# Side-chain swaps in a nanobody against a YlxR domain

An arginine on a target helix lay against the starting nanobody's CDR2 loop and formed a salt bridge with its CDR3. It belonged to a basic patch on a YlxR domain-containing protein from Eubacteriales. All structures and binding effects described here were computed, and none was measured.

Target: MRSCIGCGAKKPKKELIRIVREPDGSIHPDASGRSNGRGAYLCRDIACLQRCRKTNGLNRAFREQVTSSVYAALEKEFTELNDGPCESD

Starting nanobody: QVQLVESGGGLVQAGGSLRLSCAASGSISSLSGIGWYRQAPGKQRELVAVIDFLGIPSYADSVEGRSTISSDNAKNTVYLQLSSLKPEDTAVYYCNAEEMPPDPNADVEHYWGQGTQVTVSS

Predicted starting complex, target first:
Amino acid sequence: MRSCIGCGAKKPKKELIRIVREPDGSIHPDASGRSNGRGAYLCRDIACLQRCRKTNGLNRAFREQVTSSVYAALEKEFTELNDGPCESD
Amino acid sequence: QVQLVESGGGLVQAGGSLRLSCAASGSISSLSGIGWYRQAPGKQRELVAVIDFLGIPSYADSVEGRSTISSDNAKNTVYLQLSSLKPEDTAVYYCNAEEMPPDPNADVEHYWGQGTQVTVSS
């Protein structure tokens, strides 16, 4: 069980998306769960990433400034993981 | 191990104010933030406010402008002042601590209090 850093819900890891900061400084979703580095967990719902962004959740998790461009890239990857290729709009 | 104890909840009339307290104890040196979440019956838990290890506060849109989070580091206590309370603020309020362990490969950990009830009457 892990807590979503966006909404605080406690869920099994398999129901969450791990966001990893690797030793090289890159920040991205970790679908395999095997990437080295510090992870924080979010519900698979894009709204939780947006709550996290609003409250600087990854900035706290990684003790660093996470830029708007990094959050925007994460939002795009998050949508692709959850919505599938047949979603119109 | 981190223990969190909430206090300050209760019944308050709409338009009123309330201050919640969360005292942290145990192995607190690696905490990266302490904050408050709330959960109304039948609703999902939501973040209310958090203060990070630098003392920088963040607030959810639903309480921005009506709440203030602060810390007293000498007492390891975080306070949430709520004002202009509305019936929709009725919920159990949970203290949460976020830990960034010293090992850079260790994931963020979360600790939770047992919650304190806030009830806002119209």
């Amino acid at each position: 069980m892990r807590s979503c850093i966006g909404c605080g819900a406690k869920k099994p890891k398999k129901e969450l998306i791990r966001i990893v900061r690797e030793p090289d400084g890159s920040i991205h979703p970790d679908a395999s769960g095997r990437s080295n580095g510090r992870g924080a967990y979010l519900c698979r719902d894009i709204a939780c990433l947006q709550r996290c962004r609003k409250t600087n959740g990854l900035n706290r998790a990684f003790r660093e400034q996470v830029t708007s461009s990094v959050y925007a890239a994460l939002e795009k990857e998050f949508t692709e993981l959850n919505d599938g290729p047949c979603e119109s709009d | 191990q981190v223990q969190l104890v909430e206090s300050g909840g209760g019944l308050v009339q709409a338009g009123g104010s309330l201050r919640l307290s969360c005292a942290a104890s145990g192995s607190i040196s690696s905490l990266s933030g302490i904050g408050w979440y709330r959960q109304a019956p039948g609703k999902q838990r939501e973040l209310v406010a958090v203060i990070d290890f630098l003392g920088i506060p963040s607030y959810a849109d639903s309480v921005e402008g009506r709440s203030t989070i602060s810390s007293d580091n000498a007492k390891n206590t975080v306070y949430l002042q709520l004002s202009s309370l509305k019936p929709e603020d009725t919920a159990v309020y949970y203290c949460n601590a976020e830990e960034m362990p010293p090992d850079p490969n260790a994931d963020v950990e979360h600790y939770w209090g047992q919650g304190t009830q806030v009830t806002v009457s119209s």

Numbering runs sequentially along each chain, without an antibody scheme. Every swap was made in the nanobody, and each mutant was compared with its parent, the best design up to that point.

## Mutant 1

Serine 58 to threonine was paired with valine 108 to leucine. In CDR2, Ser58 had hydrogen-bonded to the backbone of target Thr55. In CDR3, Val108 had rested on target Arg38 and Ala61, its backbone bonded to Gly39.

The binder bearing both swaps was predicted to engage the target more tightly, and became the parent. Thr58 touched Thr55 without the hydrogen bond. Leu108 kept the Gly39 bond and reached target Ile5, Ala40 and Ala61. It plausibly filled this hydrophobic patch better, though neither swap was tested alone.

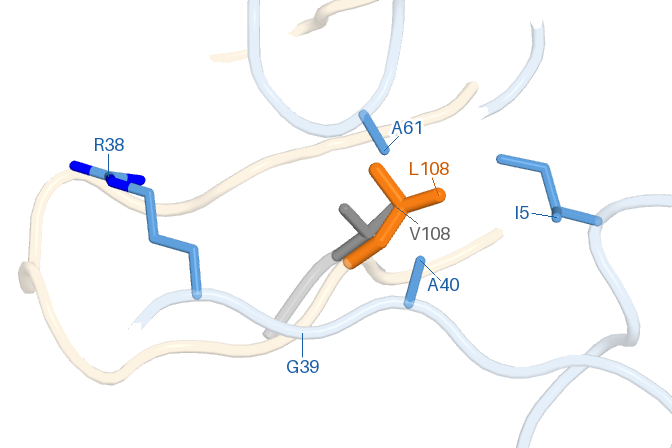
Valine 108 to leucine near target Ile5, Ala40 and Ala61, with the old side chain gray, the new one orange and target residues blue. In every panel, a dashed line is a polar contact in that particular model; a bond that most other predictions lack is treated as absent in the text.

## Mutant 2

Phenylalanine 53 to leucine came with methionine 100 to glycine. Phe53, in CDR2, had leaned on target Arg63, and Met100, in CDR3, on Arg38 and Phe62.

The pair appeared detrimental to predicted binding and was dropped. Both replacements only grazed the target, suggesting that the larger side chains had buried useful surface.

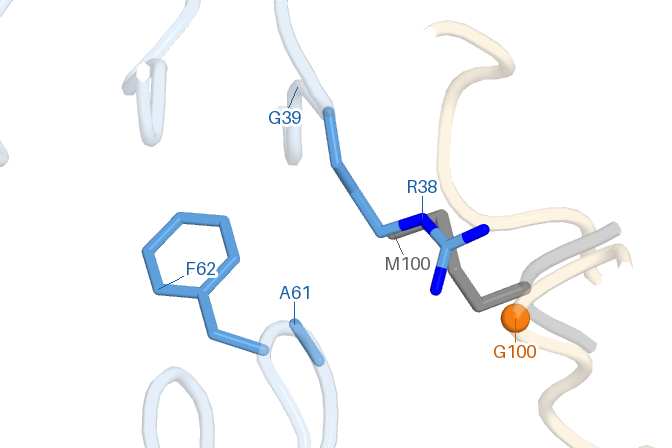
Methionine 100 to glycine near target Arg38, Ala61 and Phe62.

## Mutant 3

Phenylalanine 53 to arginine and leucine 108 to glycine replaced the ring beside target Arg63 and the side chain against Ile5, Ala40 and Ala61.

This variant was expected to bind far less tightly than the parent, which stayed. No reliable bound arrangement emerged, so contacts could not be read. Charge repulsion from Arg63 and an emptied hydrophobic patch were both possible causes.

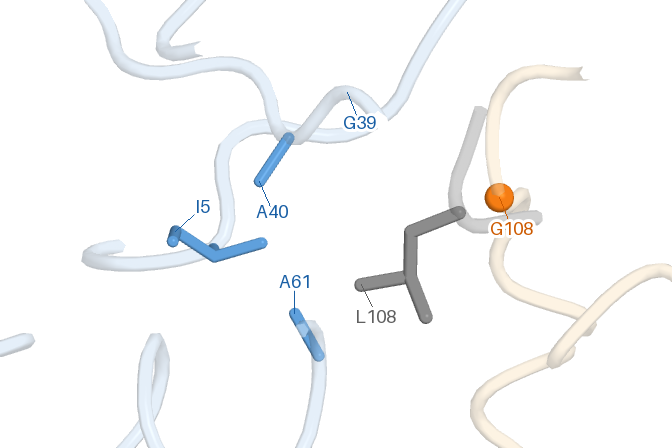
Leucine 108 to glycine near target Ile5, Ala40 and Ala61.

## Mutant 4

Serine 32 to tyrosine accompanied aspartate 107 to tyrosine. Ser32, in CDR1, had bonded to the backbone of target Arg60. Asp107, in CDR3, had formed a salt bridge with target Arg18 and hydrogen bonds with Gly39 and Tyr41.

The model indicated a greatly weakened interface, and the mutant was discarded. Tyr32 lay on target Ala61 and Arg63, and Tyr107 on Arg2 and Tyr41. The new packing apparently could not replace the lost polar bonds.

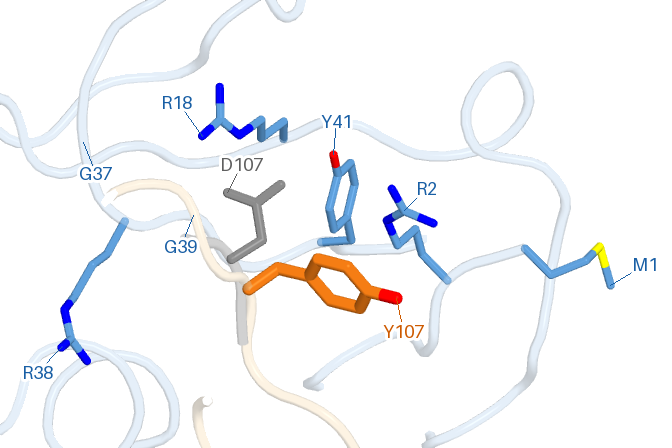
Aspartate 107 to tyrosine near target Arg2, Arg18, Gly39 and Tyr41.

## Mutant 5

Leucine 108 to tryptophan was combined with glutamate 109 to glutamine. Leu108 had occupied the hydrophobic patch, while its neighbor Glu109 had no lasting target contact.

This binder was predicted to engage the target much less tightly and was set aside. Trp108 touched the same residues as leucine, and Gln109 stayed free, so their contacts did not explain the result. Framework Trp112 lost its hydrogen bond to target Ser3, perhaps reflecting crowding. Losing a negative charge near a basic target may also have mattered.

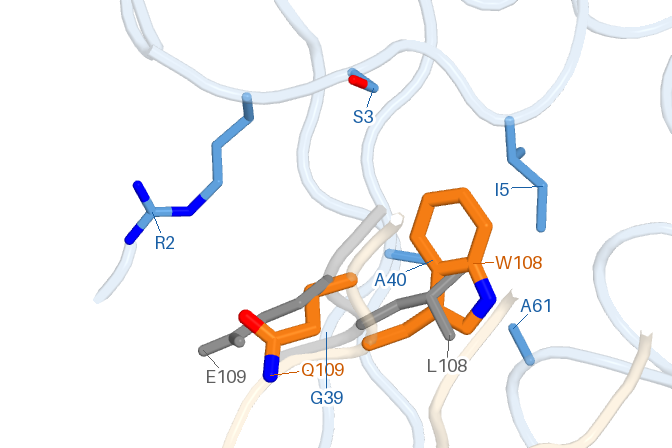
Leucine 108 to tryptophan and glutamate 109 to glutamine near target Arg2, Ser3, Ile5 and Ala61.

## Mutant 6

Aspartate 52 to alanine joined leucine 108 to aspartate. Asp52, in CDR2, had lain against target Arg60, and Leu108 against Ile5, Ala40 and Ala61.

The swaps appeared unfavorable for modelled binding and were not kept. Ala52 still touched Arg60. Asp108 gained a backbone hydrogen bond to target Arg2 but left Ile5 and Ala61, so a carboxylate probably suited this nonpolar surface poorly.

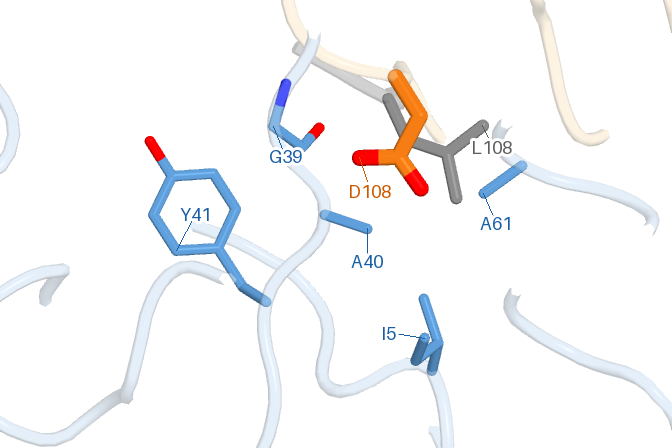
Leucine 108 to aspartate near target Ile5, Ala40 and Ala61.

## Mutant 7

Serine 32 to threonine and leucine 108 to threonine altered the residue bonded to the target's Arg60 backbone and the one covering the hydrophobic patch.

The variant was expected to bind less tightly, so the parent remained. Thr32 preserved its bond and added packing on Arg60 and Arg63. Thr108 made an extra hydrogen bond to target Gly39 but no longer reached Ile5 or Ala40, which may have been the greater loss.

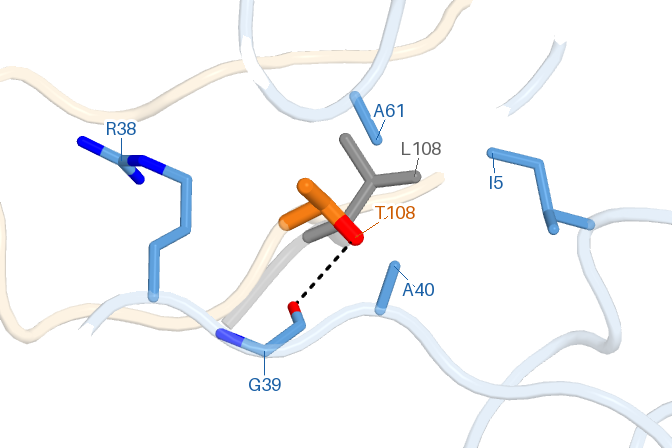
Leucine 108 to threonine near target Ile5, Arg38, Gly39 and Ala61.

## Mutant 8

Alanine 106 to glycine removed a methyl group from CDR3, at a residue whose backbone had bonded to that of target Gly39.

The model said this strengthened the interface, and the mutant became the parent. Gly106 kept the bond. Binder Pro104 gained a backbone bond with target Arg38 and Met100 reached Ala61, although Asp107 lost its bond to Gly39. Glycine's wider range of backbone angles may have let the loop settle along the target strand.

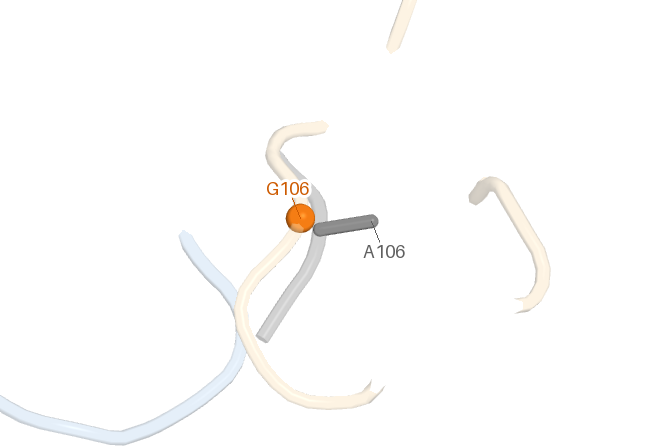
Alanine 106 to glycine, with no target residue close enough to be drawn.

## Mutant 9

Serine 32 to lysine was paired with phenylalanine 53 to tryptophan. Ser32 had hydrogen-bonded to the target's Arg60 backbone and to Arg63, on which Phe53 had rested.

The resulting binder was predicted to hold the target less tightly and was dropped. Trp53 spread across target Asn59, Arg60 and Arg63. Lys32 lost the serine's bonds and brought a positive charge close to Arg63, a likely penalty, though the tryptophan could also have contributed.

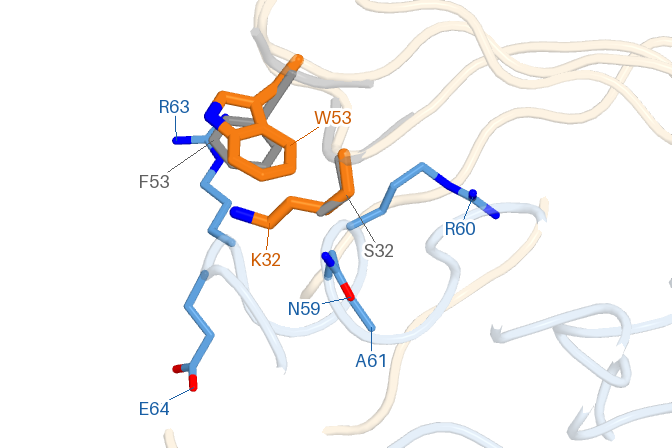
Phenylalanine 53 to tryptophan and serine 32 to lysine near target Asn59, Arg60 and Arg63.

## Mutant 10

Phenylalanine 53 to tyrosine came with leucine 108 to valine. Phe53 had contacted target Arg63, and Leu108 had covered Ile5, Ala40 and Ala61.

The combination appeared strongly detrimental to predicted binding and was discarded. Tyr53 added a hydrogen bond to the Arg63 backbone. Val108 reached only Ala61 within the patch, and binder Gly106 lost its bond to target Gly39. The shorter side chain seemed the likelier cause.

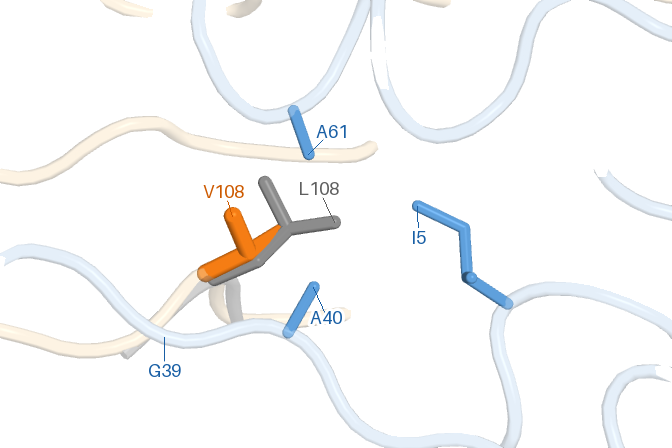
Leucine 108 to valine near target Ile5, Ala40 and Ala61.

## Mutant 11

Phenylalanine 53 to tyrosine was made alone, adding a hydroxyl to the ring that had rested on target Arg63.

This variant was expected to bind more tightly and became the parent. Tyr53 packed against target Arg60 and Arg63 and bonded to the Glu64 backbone, apparently adding a polar anchor to the aromatic contact. That pointed to valine 108 as the liability in mutant 10.

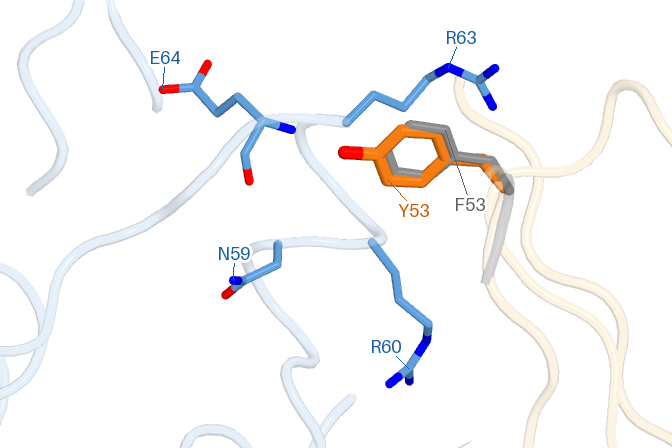
Phenylalanine 53 to tyrosine near target Arg60, Arg63 and Glu64.

## Mutant 12

Serine 30 to threonine accompanied aspartate 107 to alanine. Ser30, in CDR1, had only brushed target Arg63, whereas Asp107 had held Arg18 by a salt bridge and Tyr41 by a hydrogen bond.

The model indicated a weaker interface, and the parent stayed. Thr30 gained a backbone bond to Arg63. Ala107 still touched target Gly39 and Tyr41 but made neither polar interaction, which probably outweighed that gain.

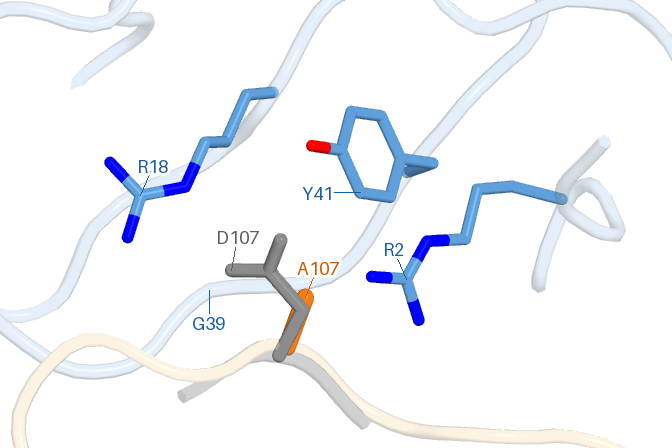
Aspartate 107 to alanine near target Arg18, Gly39 and Tyr41.

## Mutant 13

Serine 32 to asparagine joined proline 102 to aspartate. Ser32 had bonded to the backbone of target Arg60, and the backbone of Pro102, in CDR3, to Arg38.

The binder bearing both was predicted to engage the target more tightly and became the parent. Asn32 bonded to the backbones of target Arg60 and Ala61 and touched Arg63, while Asp102 scarcely met Arg38. The amide's extra bond was a plausible cause, but so was added negative charge near a basic surface.

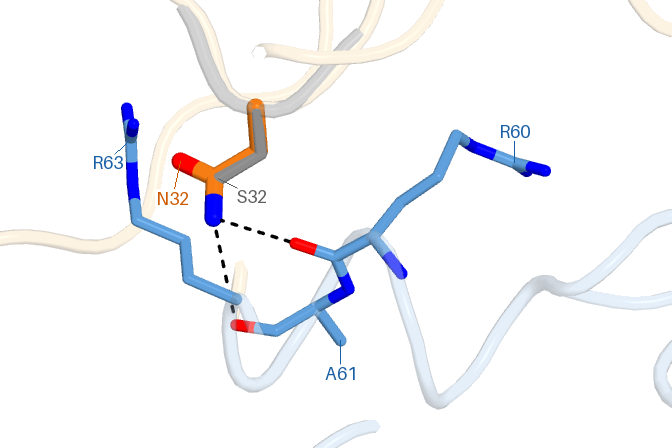
Serine 32 to asparagine near target Arg60, Ala61 and Arg63.

## Mutant 14

Leucine 31 to phenylalanine was combined with aspartate 107 to leucine. Leu31, in CDR1, had grazed target Arg63, and Asp107 had bonded to Arg18 and Tyr41.

The pair appeared harmful to computed binding and was not kept. Phe31 remained peripheral. Leu107 lay against target Arg18, Gly39 and Tyr41 without polar bonds, again suggesting that packing could not substitute for the carboxylate.

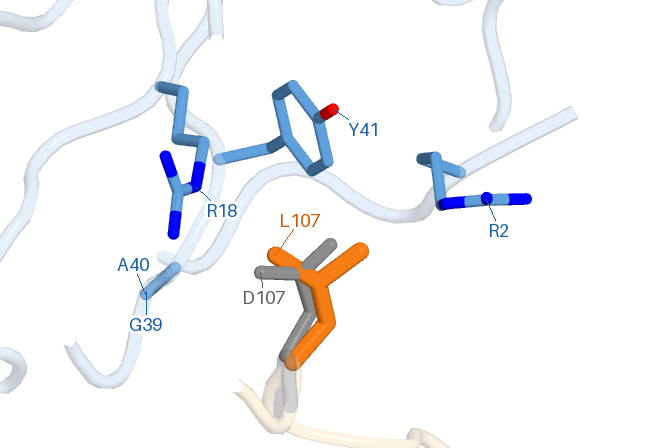
Aspartate 107 to leucine near target Arg18, Gly39 and Tyr41.

## Mutant 15

Aspartate 52 to glutamate came with asparagine 105 to leucine. Asp52 had touched target Arg60, and Asn105, in CDR3, had bonded to the Gly37 backbone.

This variant was expected to bind less tightly and was set aside. Glu52 kept the Arg60 contact. Leu105 touched target Asn36 but could not replace the amide's hydrogen bond, the most evident loss.

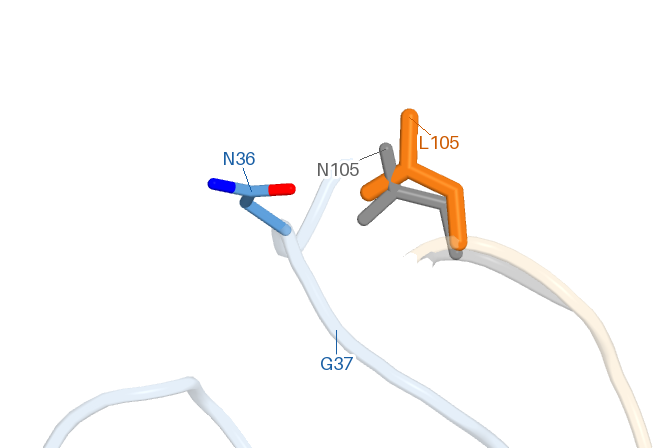
Asparagine 105 to leucine near target Asn36 and Gly37.

## Mutant 16

Serine 30 to glutamate changed a residue whose backbone, in this parent, had bonded to target Arg63.

The model left the interface about as strong as before, and the parent was retained. Glu30 made the same backbone bond and no salt bridge, so its side chain apparently added little.

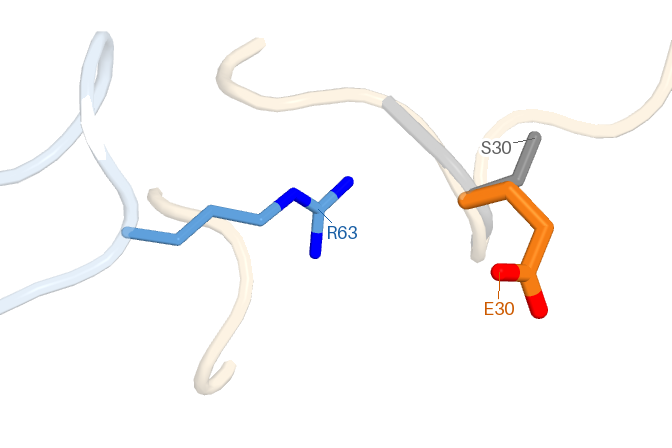
Serine 30 to glutamate beside target Arg63.

## What the predictions favored

Mutant 13 was the best design overall, with a confidently modelled interface and far stronger predicted binding than the start. It carried Asn32, Tyr53, Thr58, Asp102, Gly106 and Leu108.

Final nanobody: QVQLVESGGGLVQAGGSLRLSCAASGSISSLNGIGWYRQAPGKQRELVAVIDYLGIPTYADSVEGRSTISSDNAKNTVYLQLSSLKPEDTAVYYCNAEEMPDDPNGDLEHYWGQGTQVTVSS

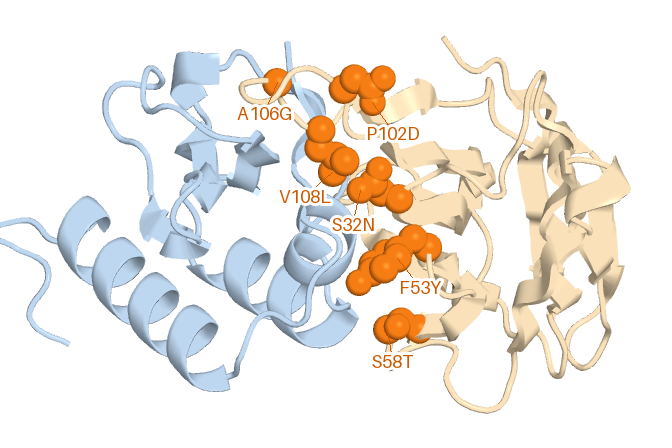
The whole final complex, with the target pale blue, the binder pale orange and side chains that differ from the start as orange spheres.

Along the target strand, the predictions favored a CDR3 with flexible glycine at 106, aspartate at 107 for target Arg18 and Tyr41, and leucine at 108 for Ile5, Ala40 and Ala61. Methionine 100 and asparagine 105 also seemed worth keeping. Around target Arg60 and Arg63, they favored tyrosine at binder position 53 and asparagine at 32, both able to bond to the target backbone. Binder Glu98 and Asp61 formed salt bridges with target Arg60 and Lys54, and Trp112 covered Gly8 and Lys10, but these were never varied.

Only Gly106 and Tyr53 were shown to help as single swaps, so the other preferences were inferred from pairs. On that evidence, the predictions argued against removing the charge at 107, placing smaller, polar or much bulkier side chains at 108, and bringing positive charge near target Arg63.